# Reading a minibinder interface on a CCR4-Not component

The starting design is a helical minibinder of 89 residues that lies against the helices of its target, the CCR4-Not complex component Not N-terminal domain-containing protein from Opisthokonta.

Target sequence, possibly one domain of the protein: MRYPAGEIDRCLKKVAEGVETFEDIWQKVHSAPNHNQKEKYEQELKKEIKKLQRLRDQIKAWISSSEIKDKKALQEARKNIEQVCTLIHI

Starting design: SRRRQRAALAAFWLAARLDTHAKNGAGPGEEALTDDDKAWVARVAAISSLDRLSRLLDDGDVLRRLRRLANKKDDDARRIFRAIMRNLQ

Computed backbone of the complex, before any changes:
Amino acid sequence: MRYPAGEIDRCLKKVAEGVETFEDIWQKVHSAPNHNQKEKYEQELKKEIKKLQRLRDQIKAWISSSEIKDKKALQEARKNIEQVCTLIHI
Amino acid sequence: SRRRQRAALAAFWLAARLDTHAKNGAGPGEEALTDDDKAWVARVAAISSLDRLSRLLDDGDVLRRLRRLANKKDDDARRIFRAIMRNLQ
Repeated sequence: MRYPAGEIDRCLKKVAEGVETFEDIWQKVHSAPNHNQKEKYEQELKKEIKKLQRLRDQIKAWISSSEIKDKKALQEARKNIEQVCTLIHI
Repeated sequence: SRRRQRAALAAFWLAARLDTHAKNGAGPGEEALTDDDKAWVARVAAISSLDRLSRLLDDGDVLRRLRRLANKKDDDARRIFRAIMRNLQ
């Protein structure tokens, strides 16, 4: 049985948006003009990280499933999230 | 510094992952956290200030506890802990 294409597509869109949002917020943390704005962006960053972690875990579960035959888009999305993790590890 | 900020970000990621582990319980090949560790992880995961989290990482006891708890979870948690240490050097 194949997973619904709509659910996977929505998740993949959230990954692309989430990675872009993470990068935007990260720049804002470093460019924040004052302490209050920096804290605001730090809170937003933490929320985005939690979303990305949930999406990555869901994608890893789908990649491990024998029911999904074409995994190319899922593997690319996981790579995008792990590129965010690689920035953390640098 | 950017390196200290990256270490703090990695620590938040690790704390969030350990907090989820505390709430969901241990899966295959994982160890459950004690109630004291769960409470501690929840407090660390609640820290939103990267500067405060960075200062927490100056405490060697904090680092030793994070290492021990990462080892109870999985390879991903261990890799994140190693990233924290690399950025503190």

On binder helix 1, L9 rests against target F22, W26, L45 and I88, F12 against target K46, I49 and K50, and W13 against target I49, Q53 and C85. From helix 3, binder L50 meets target W26 and E42. Salt bridges join binder R17 to target D57, binder D51 to target K38, and binder D76 to target R56 and K60.

All structures here are computed, and effects on binding are judged from those models rather than measured. Each trial changes the binder and is compared with the best design so far, initially the starting design.

## 1. L9F

What happens when L9F puts an aromatic ring on helix 1?

Prediction: Binding is expected to weaken, so L9 stays. Leucine fits against target F22, W26, L45 and I88, whereas the variant cannot be placed reliably. The ring may be harder to accommodate in this particular design.

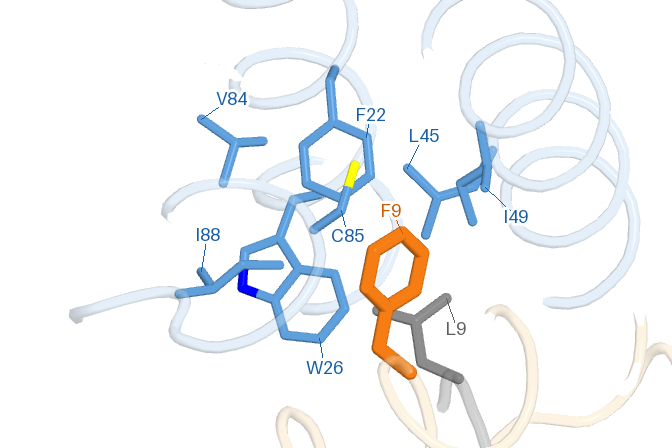
L9F near target F22, W26, L45 and I49, with the old side chain gray, the new one orange and target residues blue. Throughout, dashed lines are the polar contacts of just the one model drawn; the text follows the consensus of the predictions, so the two can differ.

## 2. F12H

How does F12H, a change to a smaller, more polar ring on helix 1, fare?

Prediction: The modelled interface deteriorates sharply, and F12 is retained. Phenylalanine lies against target K46, I49 and K50; with histidine, no dependable arrangement emerges. Lysine has a long hydrocarbon stem, so this patch probably prefers a nonpolar partner despite its charges.

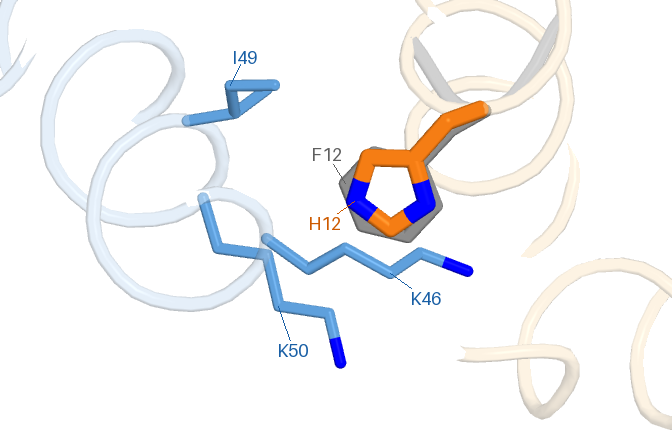
F12H overlaid on the earlier design's pose, beside target K46, I49 and K50.

## 3. S48D

What does a negative charge in a binder loop, from S48D, do?

Prediction: The substitution is predicted to be harmless but no real gain, and is not kept. Serine only grazes target E42, Q43 and K46. Aspartate contacts target Q43 and forms a salt bridge with K46, but the cost of shedding water may offset that attraction.

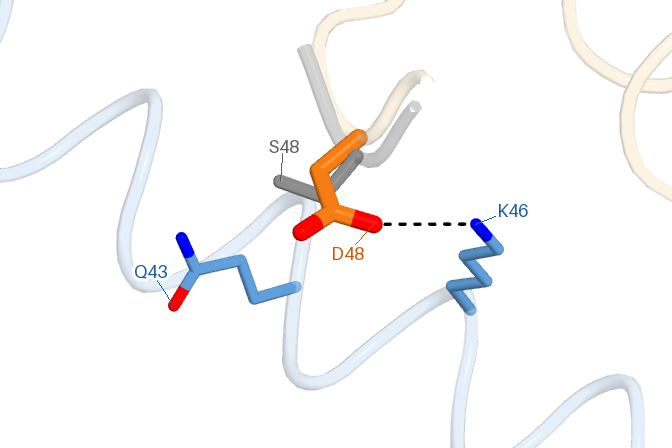
S48D with target Q43 and K46.

## 4. F12E

And if the negative charge goes on helix 1, through F12E?

Prediction: Affinity is expected to fall steeply, so F12 remains. Glutamate might seem a match for target K46 and K50, yet the binder's placement becomes uncertain. As with histidine, losing the nonpolar cover over target I49 and the lysine stems is a plausible cause.

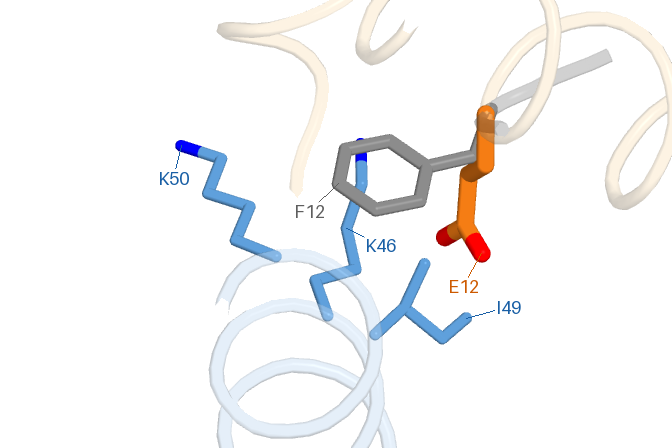
F12E superimposed on the earlier pose, with target K46, I49 and K50.

## 5. S49R and N87K

What follows from adding positive charges with S49R in a loop and N87K on helix 5?

Prediction: Modelled binding is about the same, and neither is adopted. Binder S49 skims target E42, while R49 rests on target E39. Binder position 87 trades a faint contact with target H89 for one with T86. Binder W13 and D76 gain contacts, but D51 loses its bridge to target K38, so the effects may cancel.

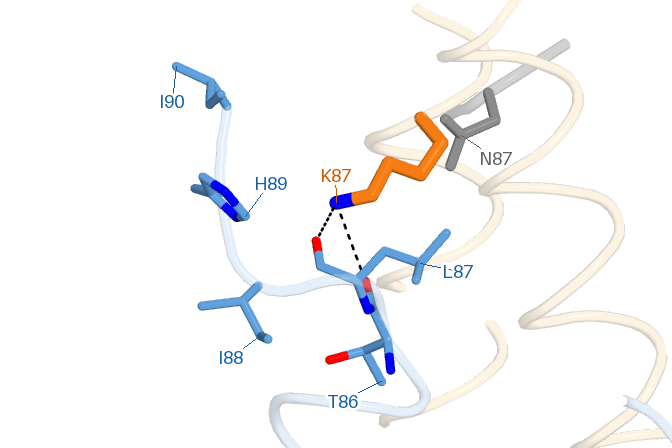
N87K near target T86, L87, I88, H89 and I90.

## 6. I47E and R86Y

How does the design respond to an acidic loop residue, I47E, together with an aromatic one on helix 5, R86Y?

Prediction: The pair is predicted to be harmful and is dropped. Binder I47 and R86 only brush target K46 and H89, respectively, and the variant has no trustworthy placement. Such light contacts do not explain the decline, and neither substitution can be blamed alone.

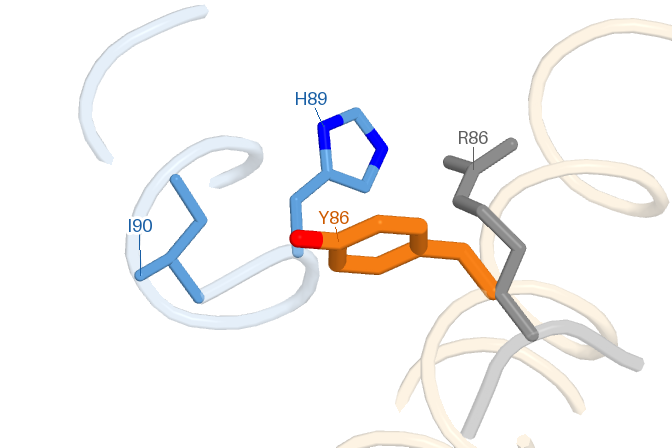
R86Y beside target H89 and I90.

## 7. L50K

Suppose L50K puts a charge on helix 3: what changes?

Prediction: Predicted binding is far weaker, and L50 stays. Leucine nestles against target W26 and E42, with a backbone hydrogen bond to E42. Lysine could in principle pair with that glutamate, but the model settles on no clear complex. Covering the tryptophan with a nonpolar group probably matters more.

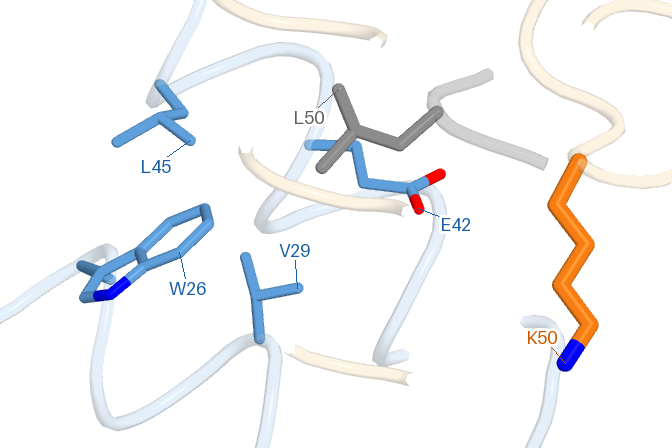
L50K laid over the earlier pose, among target W26, V29, E42 and L45.

## 8. A45W and S49H

What comes of introducing rings with A45W on helix 2 and S49H in the following loop?

Prediction: The modelled interface deteriorates greatly, so both are set aside. The small original side chains lightly touch target K46 and E42, respectively, and the variant's position is unresolved. Crowding by tryptophan is conceivable, but the trial does not separate it from the effect of histidine.

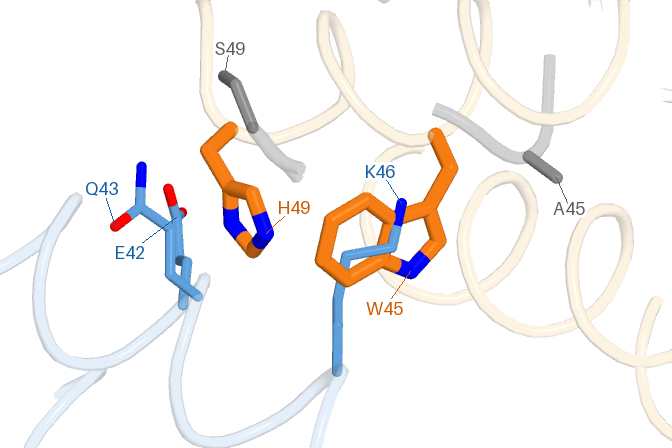
A45W and S49H mapped onto the earlier pose, with target E42, Q43 and K46.

## 9. I80T

Does it matter if I80T makes a helix 5 residue smaller and more polar?

Prediction: The modelled interface improves greatly, making this the best design so far. Isoleucine has no consistent target contact, and threonine merely grazes target C85, which hardly explains the gain. Elsewhere, binder W13 adds contact with target L52 and a backbone hydrogen bond to Q53, and binder S48 gains a hydrogen bond to target Q43. The binder may be settling differently.

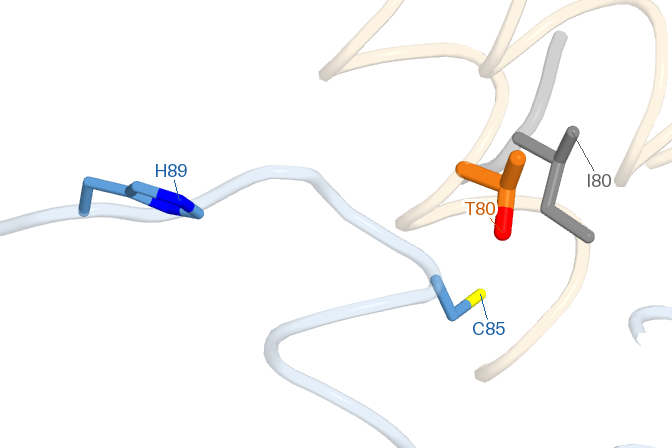
I80T with target C85 and H89.

## 10. W13I

With T80 carried forward, what does trading a broad ring for a branched chain on helix 1, W13I, bring?

Prediction: It is expected to reduce affinity, so W13 is kept. Tryptophan spans target I49, L52, Q53, I81, V84 and C85. Isoleucine preserves the backbone hydrogen bond to target Q53 but packs against only I49 and C85. In this design, the lost reach seems costly.

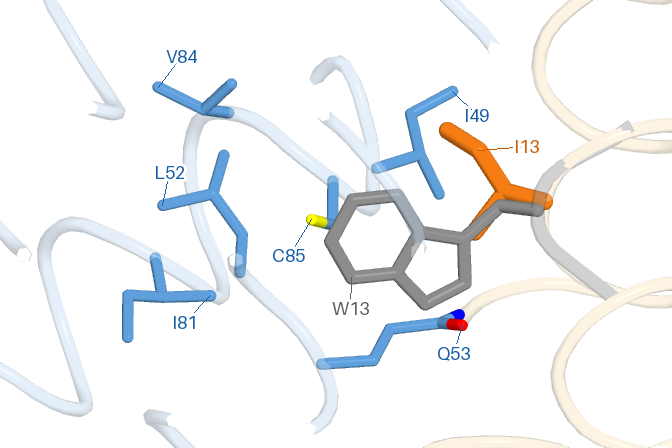
W13I among target I49, L52, Q53, I81, V84 and C85.

## 11. F12H

How does F12H on helix 1 behave in a binder that carries T80?

Prediction: Computed binding is again much weaker, and histidine is rejected. Binder F12 covers target K46 and I49 here, while the variant cannot be positioned with confidence. The repeat supports a preference for nonpolar chemistry at this spot.

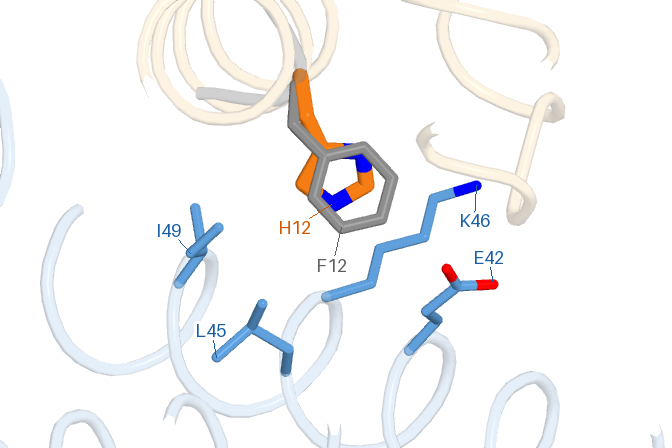
F12H overlaid on the earlier pose, near target E42, L45, K46 and I49.

## 12. L9F and F12M

What if helix 1 gains a ring through L9F and gives one up through F12M?

Prediction: The pair is expected to enhance affinity, and both join the best design so far. Binder F9 keeps leucine's contacts with target F22, W26 and L45 and adds I49, V84 and L87. Binder M12 holds target K46 and I49 and also reaches L45.

L9F alone is unfavorable in trial 1, so context appears to matter. Flexible, nonpolar methionine may make room for the ring, but T80 is also present now, and the credit cannot be divided.

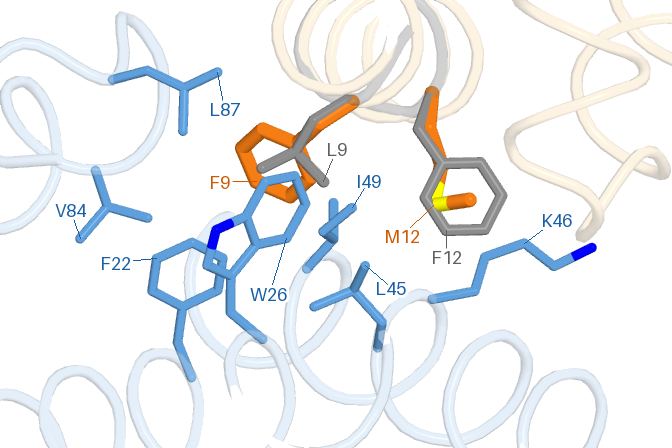
L9F and F12M against target F22, W26, L45, K46, I49, V84 and L87.

## 13. R17E

Which way does a charge reversal on helix 1, R17E, move the design?

Prediction: Predicted binding is stronger, and E17 is carried forward. Arginine pairs with target D57 but sits near the like charges of target R56 and K60. Glutamate keeps the contact with target Q53 and bridges to R56 instead. Relief of repulsion probably contributes, although binder K73 now lies near target R56.

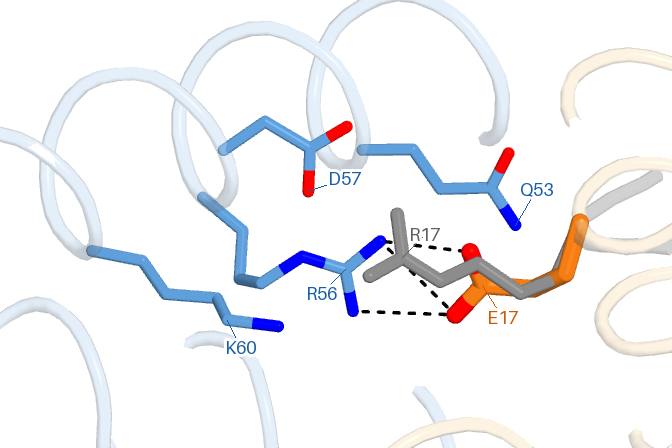
R17E with target Q53, R56, D57 and K60.

## 14. W13V

What is the effect of placing a small branched residue on helix 1 with W13V?

Prediction: Expected affinity is little changed, and W13 stays. Valine retains target I49, C85 and the backbone hydrogen bond to Q53, but loses L52 and I81. Elsewhere, binder A16 and I47 gain contacts while F9, M12 and S48 lose some. The contacts do not clearly explain the contrast with W13I; the substitutions adopted since may lessen the reliance on tryptophan.

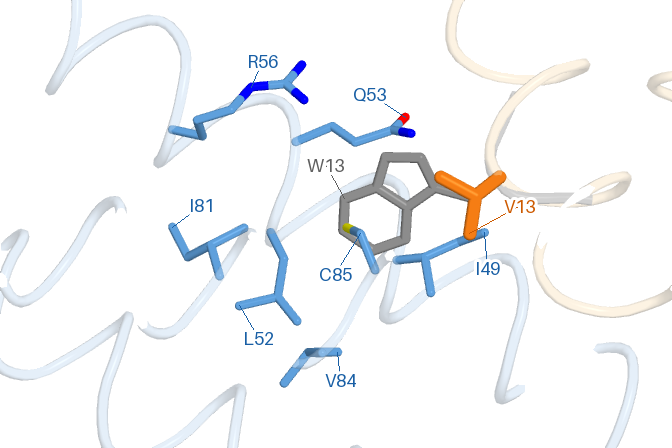
W13V near target I49, L52, Q53, I81 and C85.

## 15. E17H and R79L

What happens when E17H on helix 1 and R79L on helix 5 each replace a charged residue?

Prediction: The modelled interface holds about level, and neither is kept. Histidine exchanges the salt bridge to target R56 for a hydrogen bond. Leucine still touches target T86 but gives up arginine's bridge to E82. Avoiding a positive charge at binder position 17 may matter more than having a negative one, though the paired change leaves that open.

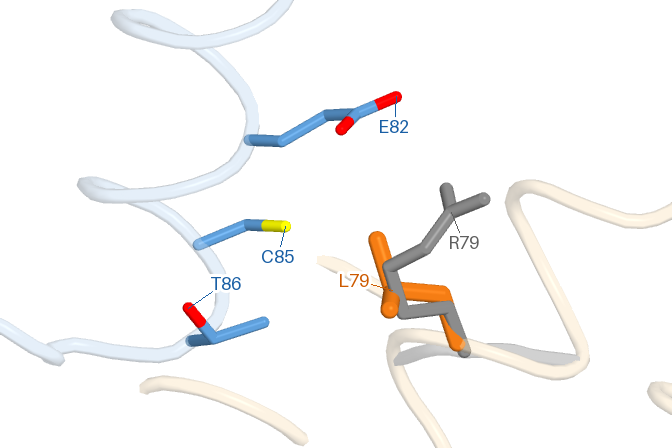
R79L beside target E82, C85 and T86.

## 16. A10E

How does a longer, acidic side chain on helix 1, from A10E, affect things?

Prediction: It is predicted to be neutral, so A10 remains. Alanine skims target C85, and glutamate only brushes C85 and T86, while binder Q5 loses contact with target H30. The new charge probably stays in water at the rim of the interface.

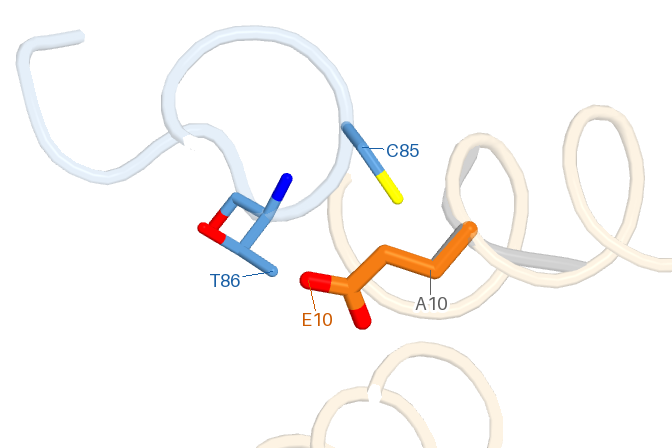
A10E with target C85 and T86.

## 17. D76Y and A83L

What do bulkier side chains on helix 5, D76Y and A83L, do together?

Prediction: Computed binding hardly shifts, and the pair is not adopted. Tyrosine gives up aspartate's salt bridges to target R56, K60 and R78, instead lying against target E82 and hydrogen bonding to its backbone. Leucine adds target C85 to alanine's contact with T86. New packing may compensate for the lost charge pairs.

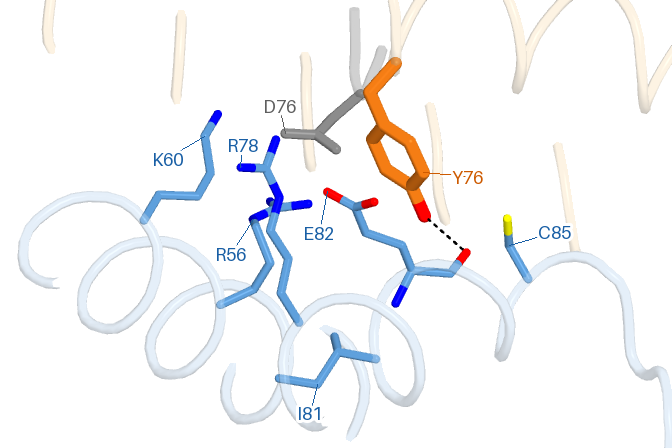
D76Y among target R56, K60, R78 and E82.

## The best design and what the target wants

The best design overall comes from trial 13 and carries L9F, F12M, R17E and I80T. Its predicted binding is far stronger than that of the starting design, and its interface is modelled with confidence.

Final sequence: SRRRQRAAFAAMWLAAELDTHAKNGAGPGEEALTDDDKAWVARVAAISSLDRLSRLLDDGDVLRRLRRLANKKDDDARRTFRAIMRNLQ

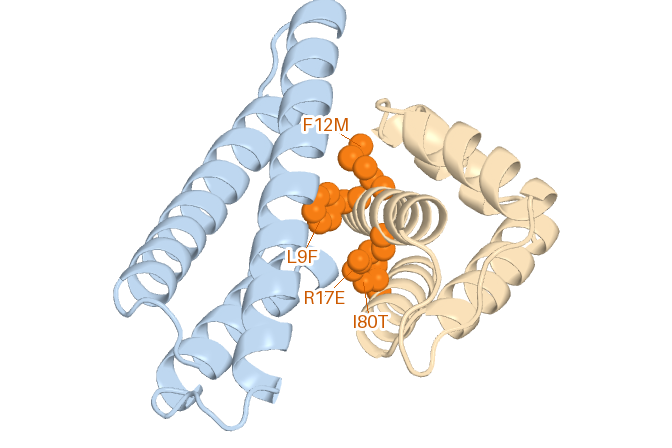
The whole final complex, with the target pale blue, the binder pale orange and side chains that differ from the start as orange spheres.

The predictions favor a nonpolar core built from binder positions 9, 12, 13 and 50, covering target F22, W26, L45, I49 and C85. Phenylalanine at 9 is favored in the company of M12 and T80, though not as a lone change. Position 12 suits phenylalanine or methionine, and position 50 suits leucine. Tryptophan gives the widest coverage at 13, although valine is tolerated in the final design.

Around that core, the models favor glutamate over arginine at binder position 17, facing target R56, and threonine over isoleucine at binder position 80, apparently for indirect reasons. Binder D74 and D76 also complement the target's basic patch, but D76 can be replaced when A83L comes with it, and an extra salt bridge from binder position 48 brings no clear gain.

The predictions argue most strongly against histidine or glutamate at binder position 12, lysine at 50, and A45W combined with S49H, and also against I47E combined with R86Y. Even beside an oppositely charged target residue, they favor keeping the nonpolar contacts at binder positions 12 and 50.